# Minibinder mutations against RecX

The target is regulatory protein RecX from Dethiobacter alkaliphilus.

Target sequence: MSQEITLKRARGIAFKMLGFRARTCHQVRAALLKKGAPEALAAEVIDELLEAGYLNDREFAQNYLSVRLEQKAHGRRYYLAKLCQAGVDTQLAKEVLEEVYTKHQEEEQAIRFVERLRQRGETCPQKILRKLANRGFSASVSRSALNEENYPPE

Starting binder: QSALERQLDIMRRFLEAYLASGEGDPEELAETIRPMAERFLRLALGLPLPDDLDDDDDEEEEER

Co-folded model of the target and the binder:
């Protein structure tokens, strides 16, 4: 009876995780280490999964954003934080965000969020700005969204 | 390789590892395979996959 996790067992843990949902390299590595895999063994499994295409952090980020951007508004800071929490490299997460969630799209989302708040009776600019910040919108995007609502259409 | 083919291959690789271990819990196997099969079916039918990041709960906070 081995007291250490074998390569075959480590693979099983990894494929179990991947069968439930998409995972990042960090998530699989962390799970293997938590289960007692030596660092070198976890790295070997991660390399196998990368080479075979079962792990792909860029694809993870793209798919994550594609689903979430159709839902209620969050700013780019929110999604960056979520991707980094999942273990996507910060620079990679920024690159993917730039591809699929432009600053213009972020401003449009912030404007719609402000409109919804105002339609529900919120008139305090400082409270609106705080809610936008909580949603991960930058200060510049938030101020632009607030001013757009103060700029009636022709 | 399509996402559908990848999911099937992942399930196959998991089952191979389970059988090779000889130490798997049969009830855990059943609990594990069911959601993997559901994911496979959702991919095959073009249905949405479950949102695994449930902490995106902005509607409660903003609506009161």
């Amino acid at each position: 009876m081995s007291q250490e996790i074998t390569l075959k067992r480590a693979r099983g843990i990894a494929f179990k995780m991947l069968g439930f949902r998409a995972r990042t390299c960090h998530q699989v590595r962390a799970a293997l280490l938590k289960k007692g895999a030596p660092e070198a063994l976890a790295a070997e499994v991660i390399d196998e999964l990368l080479e075979a295409g079962y792990l792909n952090d860029r694809e993870f980020a793209q798919n994550y954003l594609s689903v979430r951007l159709e839902q209620k508004a969050h700013g780019r800071r929110y999604y960056l934080a979520k991707l980094c929490q999942a273990g996507v490299d910060t620079q990679l997460a920024k690159e993917v965000l730039e591809e699929v969630y432009t600053k213009h799209q972020e401003e449009e989302q912030a404007i719609r969020f402000v409109e919804r708040l105002r339609q529900r009776g919120e008139t305090c600019p400082q409270k609106i700005l705080r809610k936008l910040a909580n949603r991960g919108f930058s200060a510049s995007v938030s101020r632009s969204a607030l001013n757009e609502e103060n700029y009636p259409p022709e | 390789q399509s996402a559908l083919e990848r999911q099937l291959d992942i399930m196959r690789r998991f089952l191979e590892a389970y059988l090779a271990s000889g130490e798997g819990d049969p009830e855990e196997l059943a609990e594990t395979i069911r959601p993997m099969a559901e994911r496979f079916l959702r991919l095959a039918l073009g249905l949405p996959l479950p949102d695994d990041l449930d902490d995106d709960d902005d509607e409660e906070e903003e609506e009161r």

Every structure and outcome described here is a computational prediction, with no binding experiment behind it.

## Candidate 1

Met36Leu, in the binder's second helix, gives a poorer predicted binder than its parent, the starting design. Methionine rests against target Lys16 and Gly19, whereas leucine meets Gly19 and Phe20. The binder shifts, picking up contacts along its first helix but losing the salt bridges from its Arg6 to target Glu59 and its Asp56 to target Arg68. A flexible, unbranched side chain may fit this surface more easily, and Met36 stays.

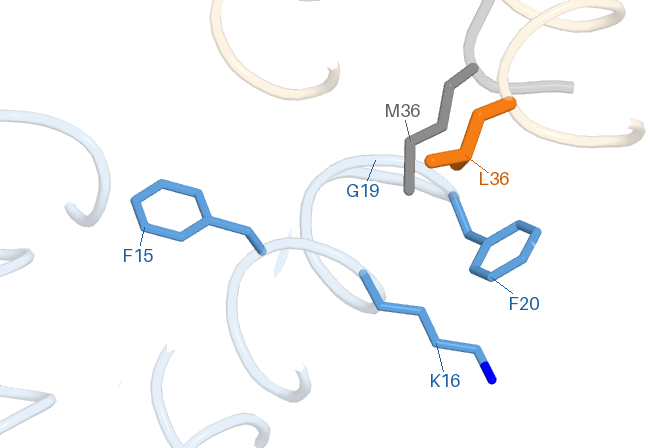
Met36Leu beside target Lys16, Gly19 and Phe20, with the old side chain in gray, the new one in orange and target residues in blue. In every panel, a dashed line is a polar contact in that particular model; the description keeps to bonds found in a majority of the models.

## Candidate 2

With Arg6Gln/Ala17Thr/Glu23Tyr/Asp55Asn, predicted affinity decreases, so the parent stands. In the first helix, Gln6 trades the salt bridge to target Glu59 for a hydrogen bond to the backbone of target Gly53, and Thr17 settles against target Gly12. In the loops, Tyr23 gives up a salt bridge to target Arg9, and Asn55 leaves target Lys82. Lost charge pairing is a plausible cause, though no mutation is isolated.

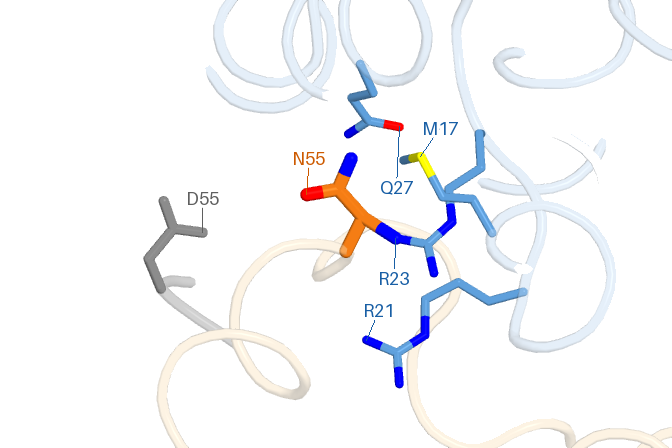
Asp55Asn near target Arg21, Arg23 and Gln27, with the parent overlaid on the new pose.

## Candidate 3

Arg13Phe/Phe14Trp/Thr32Tyr/Asp58Ala comes out behind in the prediction and is dropped. The new aromatic residues on the helices keep the old contacts with target Phe15, Lys16 and Phe20. Binder Phe13 also reaches target Tyr54, and Tyr32 hydrogen-bonds to target Lys16. In the binder's acidic tail, the loop after the second helix, positions 58 and 59 lose target Arg135 and Lys72, respectively. These contacts do not clearly explain the decline.

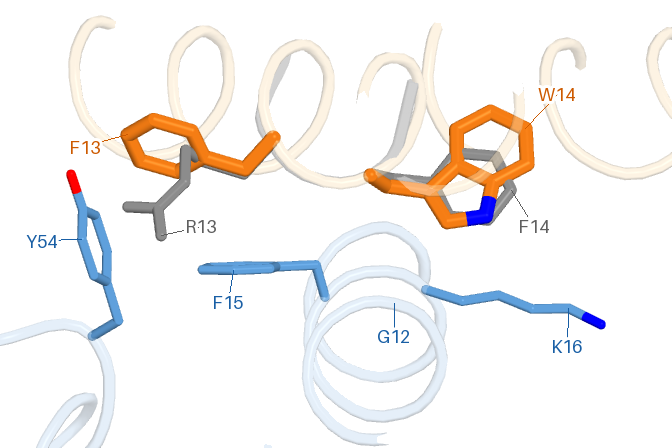
Phe14Trp and Arg13Phe with target Gly12, Phe15, Lys16 and Tyr54.

## Candidate 4

The tail mutation Glu62Ile leaves predicted affinity about the same and is not kept. The glutamate only grazes target Lys131 and Arg135, and isoleucine finds no lasting partner. Other loop contacts rearrange, including loss of the salt bridges from binder Glu23 to target Arg9 and binder Asp56 to target Arg68, which suggests that neither is essential.

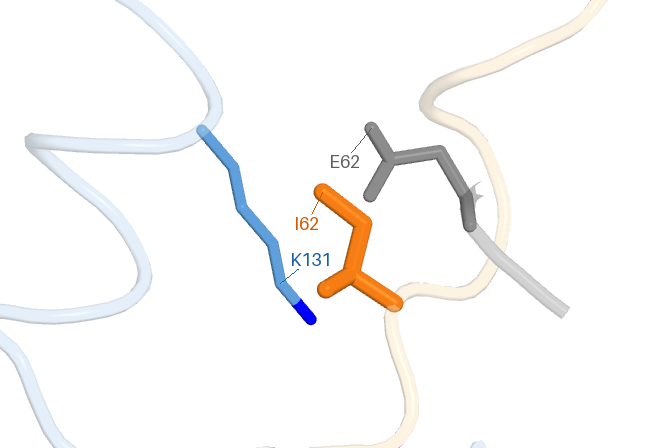
Glu62Ile near target Lys131, with the parent superimposed on the new pose.

## Candidate 5

The predicted effect of Phe14Glu/Glu28Gln/Pro35Tyr/Glu62Ile is negative, and the parent is retained. Binder Phe14 lies against both Phe15 and Lys16 of the target, but glutamate keeps only Lys16, and the binder moves. In the second helix, Gln28 loses a faint contact with that lysine, while Tyr35 meets target Phe20 as proline does. Since Glu62Ile is neutral alone, the cost probably lies in the helices, perhaps in the lost aromatic packing at position 14.

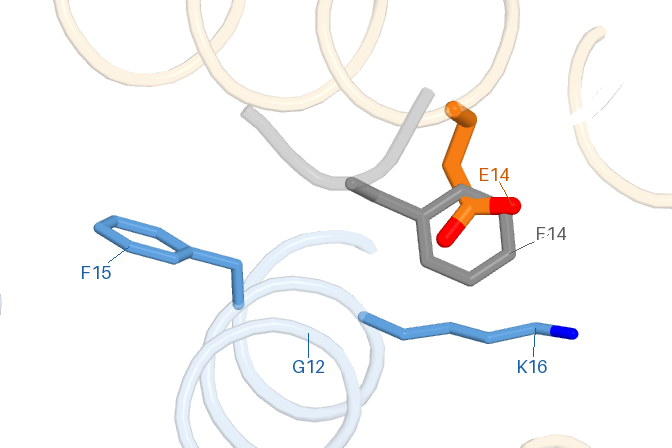
Phe14Glu beside target Gly12, Phe15 and Lys16.

## Candidate 6

Ala17Lys/Glu28Phe/Pro35Ala/Leu53Tyr is predicted to bind far more weakly and is discarded. It cannot be placed reliably on the target, so its contacts are unknown. In the parent, Ala17 sits near target Lys8 and Gly12, Glu28 near target Lys16, and Pro35 and Leu53 against target Phe20 and Tyr64, respectively. Adding a positive charge and removing a negative one near lysines could be unfavorable, but this is conjecture.

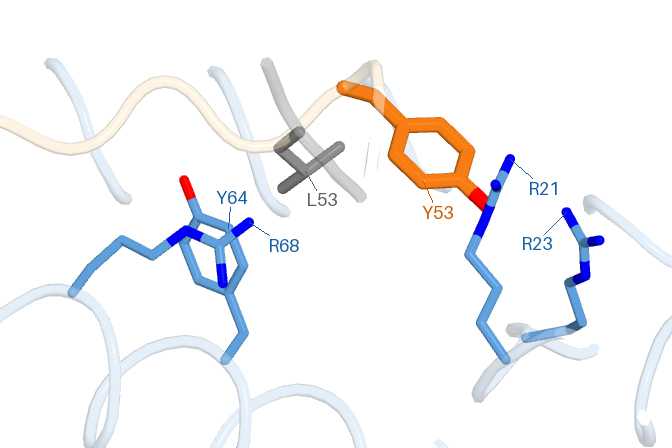
Leu53Tyr laid onto the parent's pose, near target Arg21, Arg23, Tyr64 and Arg68.

## Candidate 7

For Ile10Val/Phe14Asp/Asp52Gln/Asp56Phe, predicted affinity decreases sharply, and the set is dropped. No dependable binding arrangement emerges. The parent's Ile10 nestles among target Phe15, Leu18 and Tyr54, and its Phe14 also covers Phe15, so the mutations shrink a hydrophobic patch and put a charge in it. They also remove the tail acids that pair with target Arg21 and Arg68. Either change could contribute.

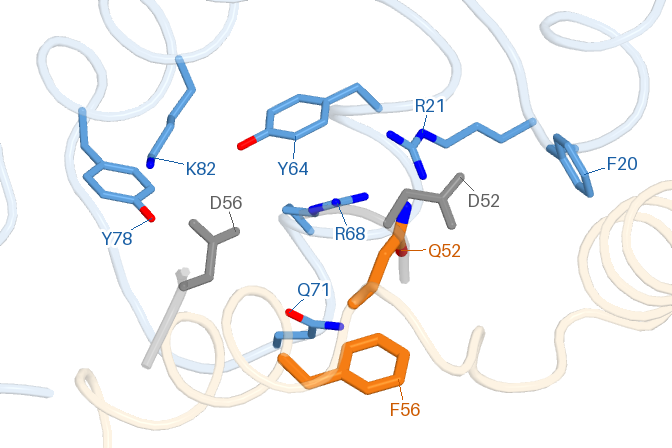
Asp52Gln and Asp56Phe placed on the parent's pose, with target residues including Arg21, Tyr64 and Arg68.

## Candidate 8

Asp9Val/Arg39Glu/Asp52Trp/Glu63Gln is a much poorer predicted binder and goes no further. Its position on the target is too uncertain to show new contacts. Valine cannot make the side-chain hydrogen bond from binder Asp9 to target Tyr54, while binder Glu63 has only a marginal contact to lose. Target Arg21 loses its salt-bridge partner, Asp52, and its neighbor on the binder, Arg39, reverses charge. The effects cannot be separated.

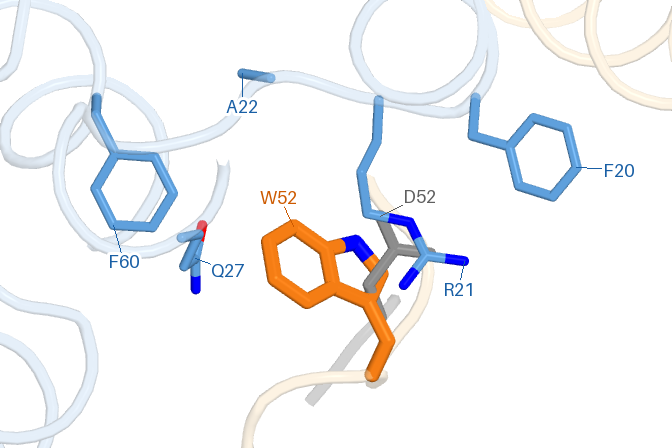
Asp52Trp with target Phe20, Arg21, Ala22, Gln27 and Phe60.

## Candidate 9

Asp58Ala on its own comes out level with the parent in the prediction and is not adopted. The hydrogen bond from this residue's backbone to target Arg135 disappears, as does the contact between binder Glu59 and target Lys72. Both losses also occur in candidate 3, so the decline there more likely involves the aromatic substitutions.

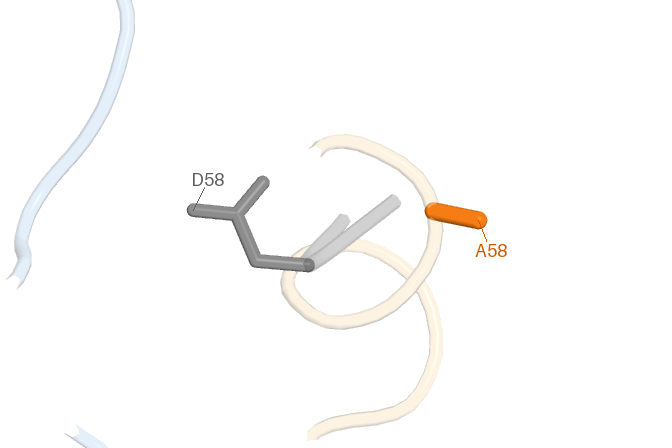
Asp58Ala with the parent overlaid on the new pose and no target residue close enough to draw.

## Candidate 10

Arg13Gln/Thr32Ser/Pro35Val/Leu53His is predicted to bind more tightly and becomes the parent. Binder Gln13 still lies against target Phe15, and Ser32 and Val35 still meet target Phe20, although position 32 no longer reaches target Lys16. In the tail, His53 lets go of target Tyr64, while Asp52 gains target Val67.

The contacts offer no obvious reason for the gain. Replacing proline may steady the second helix by restoring a backbone hydrogen bond, and removing an arginine may ease repulsion from this basic surface. Neither mutation is tested alone, so the credit belongs to the set.

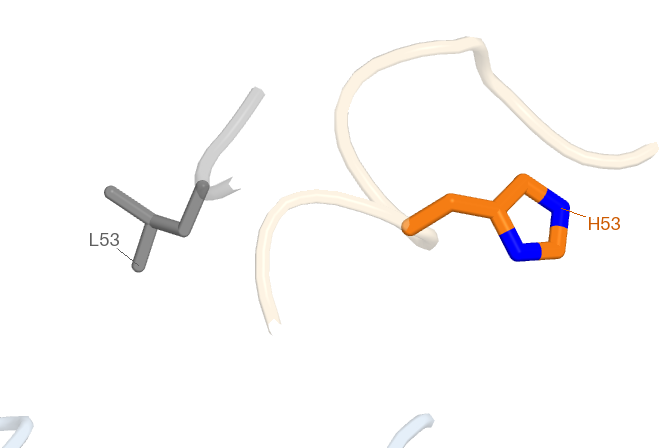
Leu53His with the previous binder overlaid on the new pose and no target residue within drawing range.

## Candidate 11

Phe14Ile/Asp55Thr/Glu61Gln/Arg64Ala has a strongly negative predicted effect, leaving the new parent in place. Ile14 still touches target Phe15 and Lys16, but the binder shifts and its Met36 loses target Lys16 and Phe20. Thr55 lacks the hydrogen bond to target Tyr64 and the salt bridge to target Arg68 that aspartate makes in this parent, and binder positions 61 and 64 also disengage. A branched aliphatic residue may substitute poorly for the ring at 14, though the tail could share the cost.

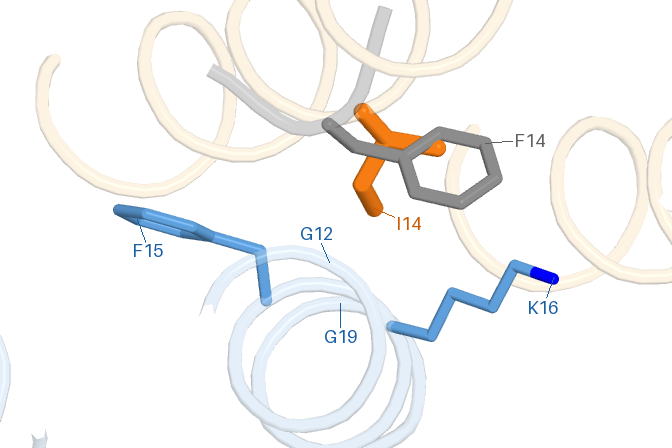
Phe14Ile among target Gly12, Phe15, Lys16 and Gly19.

## Candidate 12

Predicted affinity is essentially unchanged by Arg64Leu, which is not carried forward. The binder's last residue only brushes target Lys127 as arginine and has no stable contact as leucine, so there seems to be little at stake here.

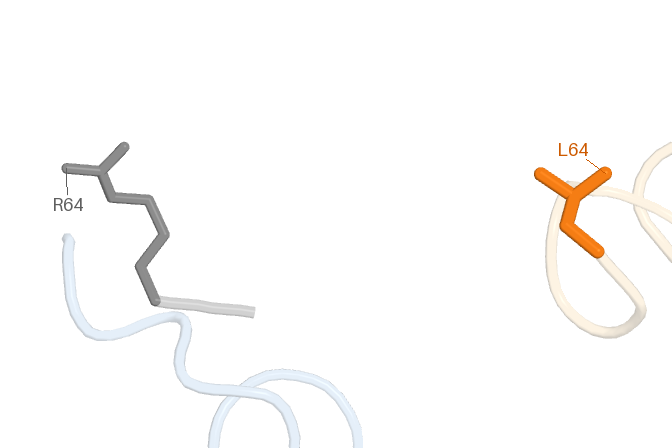
Arg64Leu with the parent superimposed on the new pose and no target residue near enough to show.

## Candidate 13

Asp55Ile is neither a better nor a poorer predicted binder, and aspartate stays. The hydrogen bond to target Tyr64 and salt bridge to target Arg68 give way to packing against target Phe60, Tyr64, Lys82 and Ala86. Binder Asp52 moves from target Val67 to Arg21 and Ala22. The new contacts may offset the old, or the tail may contribute little in either arrangement.

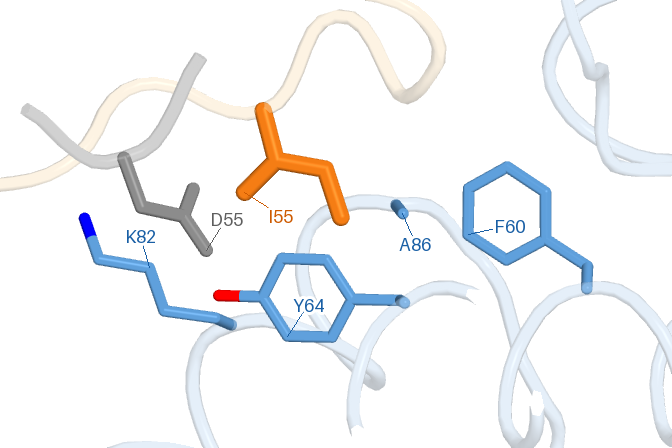
Disposition of Asp55Ile among target Phe60, Tyr64, Lys82 and Ala86, with the parent overlaid on the new pose.

## Candidate 14

The predicted effect of Ala17Val/Asp54Thr/Glu61Asp/Arg64Lys is neutral, so the parent remains. The larger Val17 makes fuller contact with target Lys8 and Gly12. Meanwhile, binder Thr54 forfeits salt bridges to target Arg21 and Arg68, Asp61 loses a hydrogen bond to target Asn134, and Lys64 has no regular partner. These changes may be individually small or may cancel.

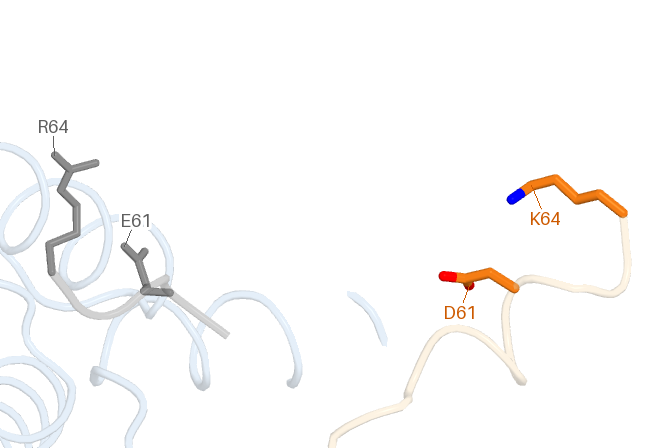
Arg64Lys and Glu61Asp with the parent laid onto the new pose and no target residue close enough to draw.

## Candidate 15

Arg39Val is predicted to bind about as tightly as the parent and is not kept. Arginine extends from the second helix along target Phe20 and Arg21, whereas the short valine only skims Gly19 and Phe20. The binder shifts, its Arg6 exchanging target Glu59 for the backbone of target Tyr54, and its Asp52 pairing with target Arg21. The long side chain appears dispensable, possibly because other contacts compensate.

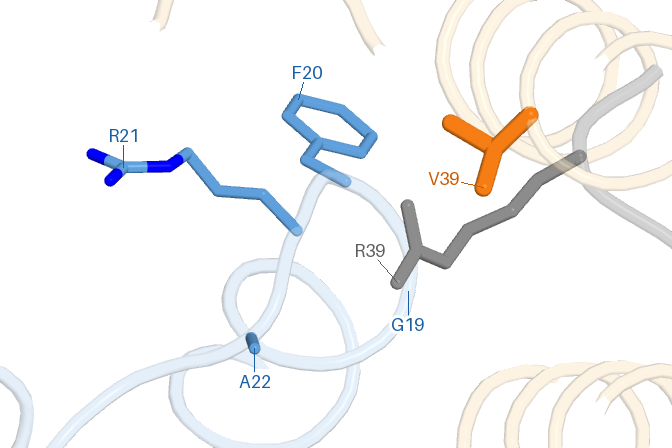
Arg39Val beside target Gly19, Phe20, Arg21 and Ala22.

## Candidate 16

Val35Asp/Arg39Glu/Asp58Glu/Glu61Gln comes out far behind in the prediction and is rejected. Asp35 puts a carboxylate against target Phe20, Glu39 scarcely reaches that ring, and binder Ser32 loses it as the pose changes. Neither mutated tail residue holds the target. Candidate 15 tolerates a similar shift and loss of packing at 39, so the likelier problem is negative charge beside a hydrophobic ring, where it is costly to shield from water.

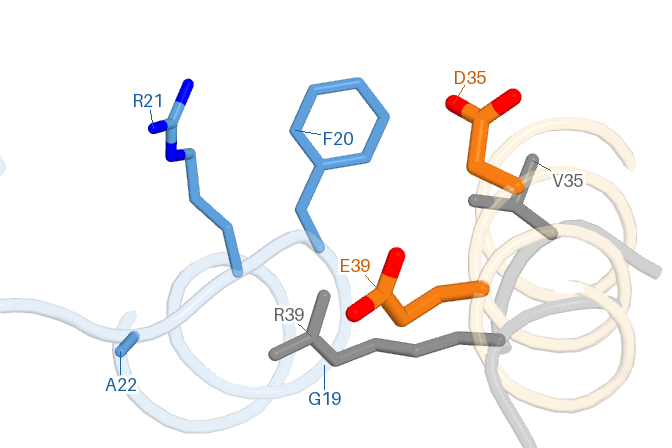
Arg39Glu and Val35Asp near target Gly19, Phe20, Arg21 and Ala22.

## Candidate 17

With Phe14Ser/Ala17Ser/Glu59Lys/Glu61Arg, predicted affinity decreases greatly, and the parent stands. Ser14 hardly reaches target Phe15 and Lys16, which phenylalanine covers, and Ser17 remains at the fringe near target Gly12. Binder Lys59 and Arg61 make no persistent contacts, and the hydrogen bond to target Asn134 is gone. Loss of the ring is again a plausible cause, although reversing tail charges near a basic target could also hurt.

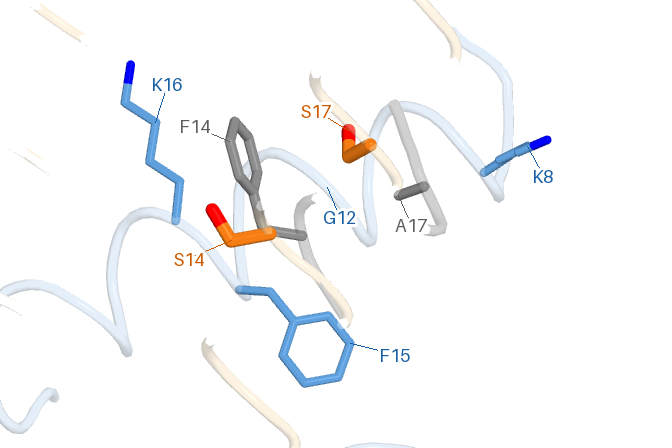
Phe14Ser and Ala17Ser with target Lys8, Gly12, Phe15 and Lys16.

## Candidate 18

Asp54Asn makes no appreciable difference to predicted affinity and is not retained. The amide has nearly the shape of aspartate but no charge, and the salt bridges to target Arg21 and Arg68 vanish. Such pairs on an exposed, probably mobile loop seem to add little.

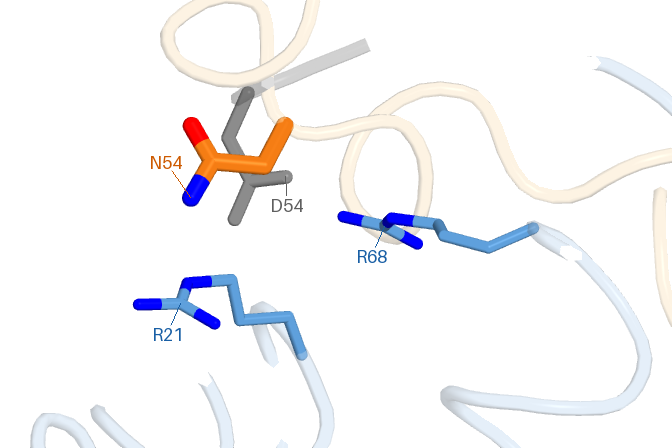
Asp54Asn beside target Arg21 and Arg68.

## Candidate 19

Phe14Tyr comes out ahead in the prediction and is carried forward. The ring stays against target Lys16, while its other contact moves from target Phe15 to Gly12. Binder Glu28 also gains a salt bridge to Lys16. This mutation is isolated, so the gain is its own. No hydrogen bond from the new hydroxyl to the target is evident, and the benefit may instead come from a better seated ring and the added charge pair.

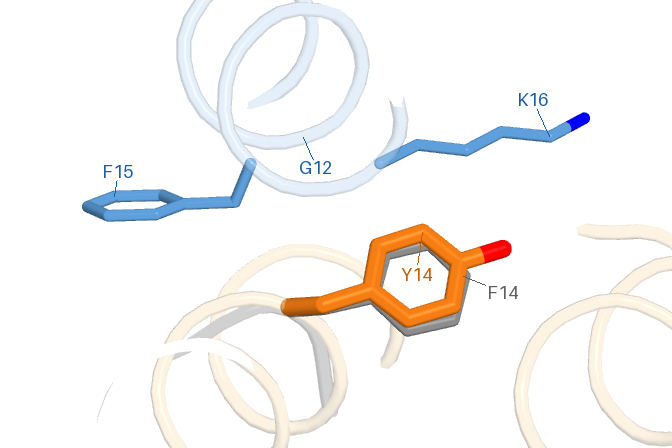
Phe14Tyr with target Gly12, Phe15 and Lys16.

## Final design and what the predictions favor

The best design is candidate 19, which carries Arg13Gln/Phe14Tyr/Thr32Ser/Pro35Val/Leu53His. It is a far better predicted binder than the starting design, and its interface is modelled with confidence.

Final sequence: QSALERQLDIMRQYLEAYLASGEGDPEELAESIRVMAERFLRLALGLPLPDDHDDDDDEEEEER

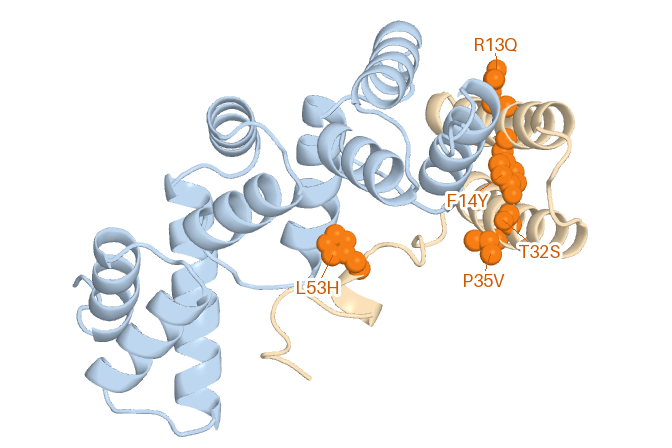
The final complex, with the target in pale blue, the binder in pale orange and side chains that differ from the start as orange spheres.

The predictions favor two binder helices covering target Phe15, Lys16, Gly19, Phe20 and Tyr54. On the first, the clearest preference is at position 14, where tyrosine outperforms phenylalanine. Candidates with a small, acidic, aliphatic or bulkier residue there all fall behind, though each carries other mutations. Hydrophobic Ile10 and neutral Gln13 cover target Phe15, while binder Arg6, Gln7 and Asp9 make polar contacts with target Glu59, Gly19 and Tyr54, respectively. None of these supporting positions is tested alone.

On the second helix, the predictions favor methionine over leucine at 36. The best design places small, uncharged Ser32 and Val35 against target Phe20 and acidic Glu28 by target Lys16. Position 39 accepts arginine or valine, but acids at 35 and 39 appear only in much poorer predicted binders and are best avoided. Single mutations in the tail leave predicted affinity about level even when salt bridges break, so the helical face appears to carry the interface.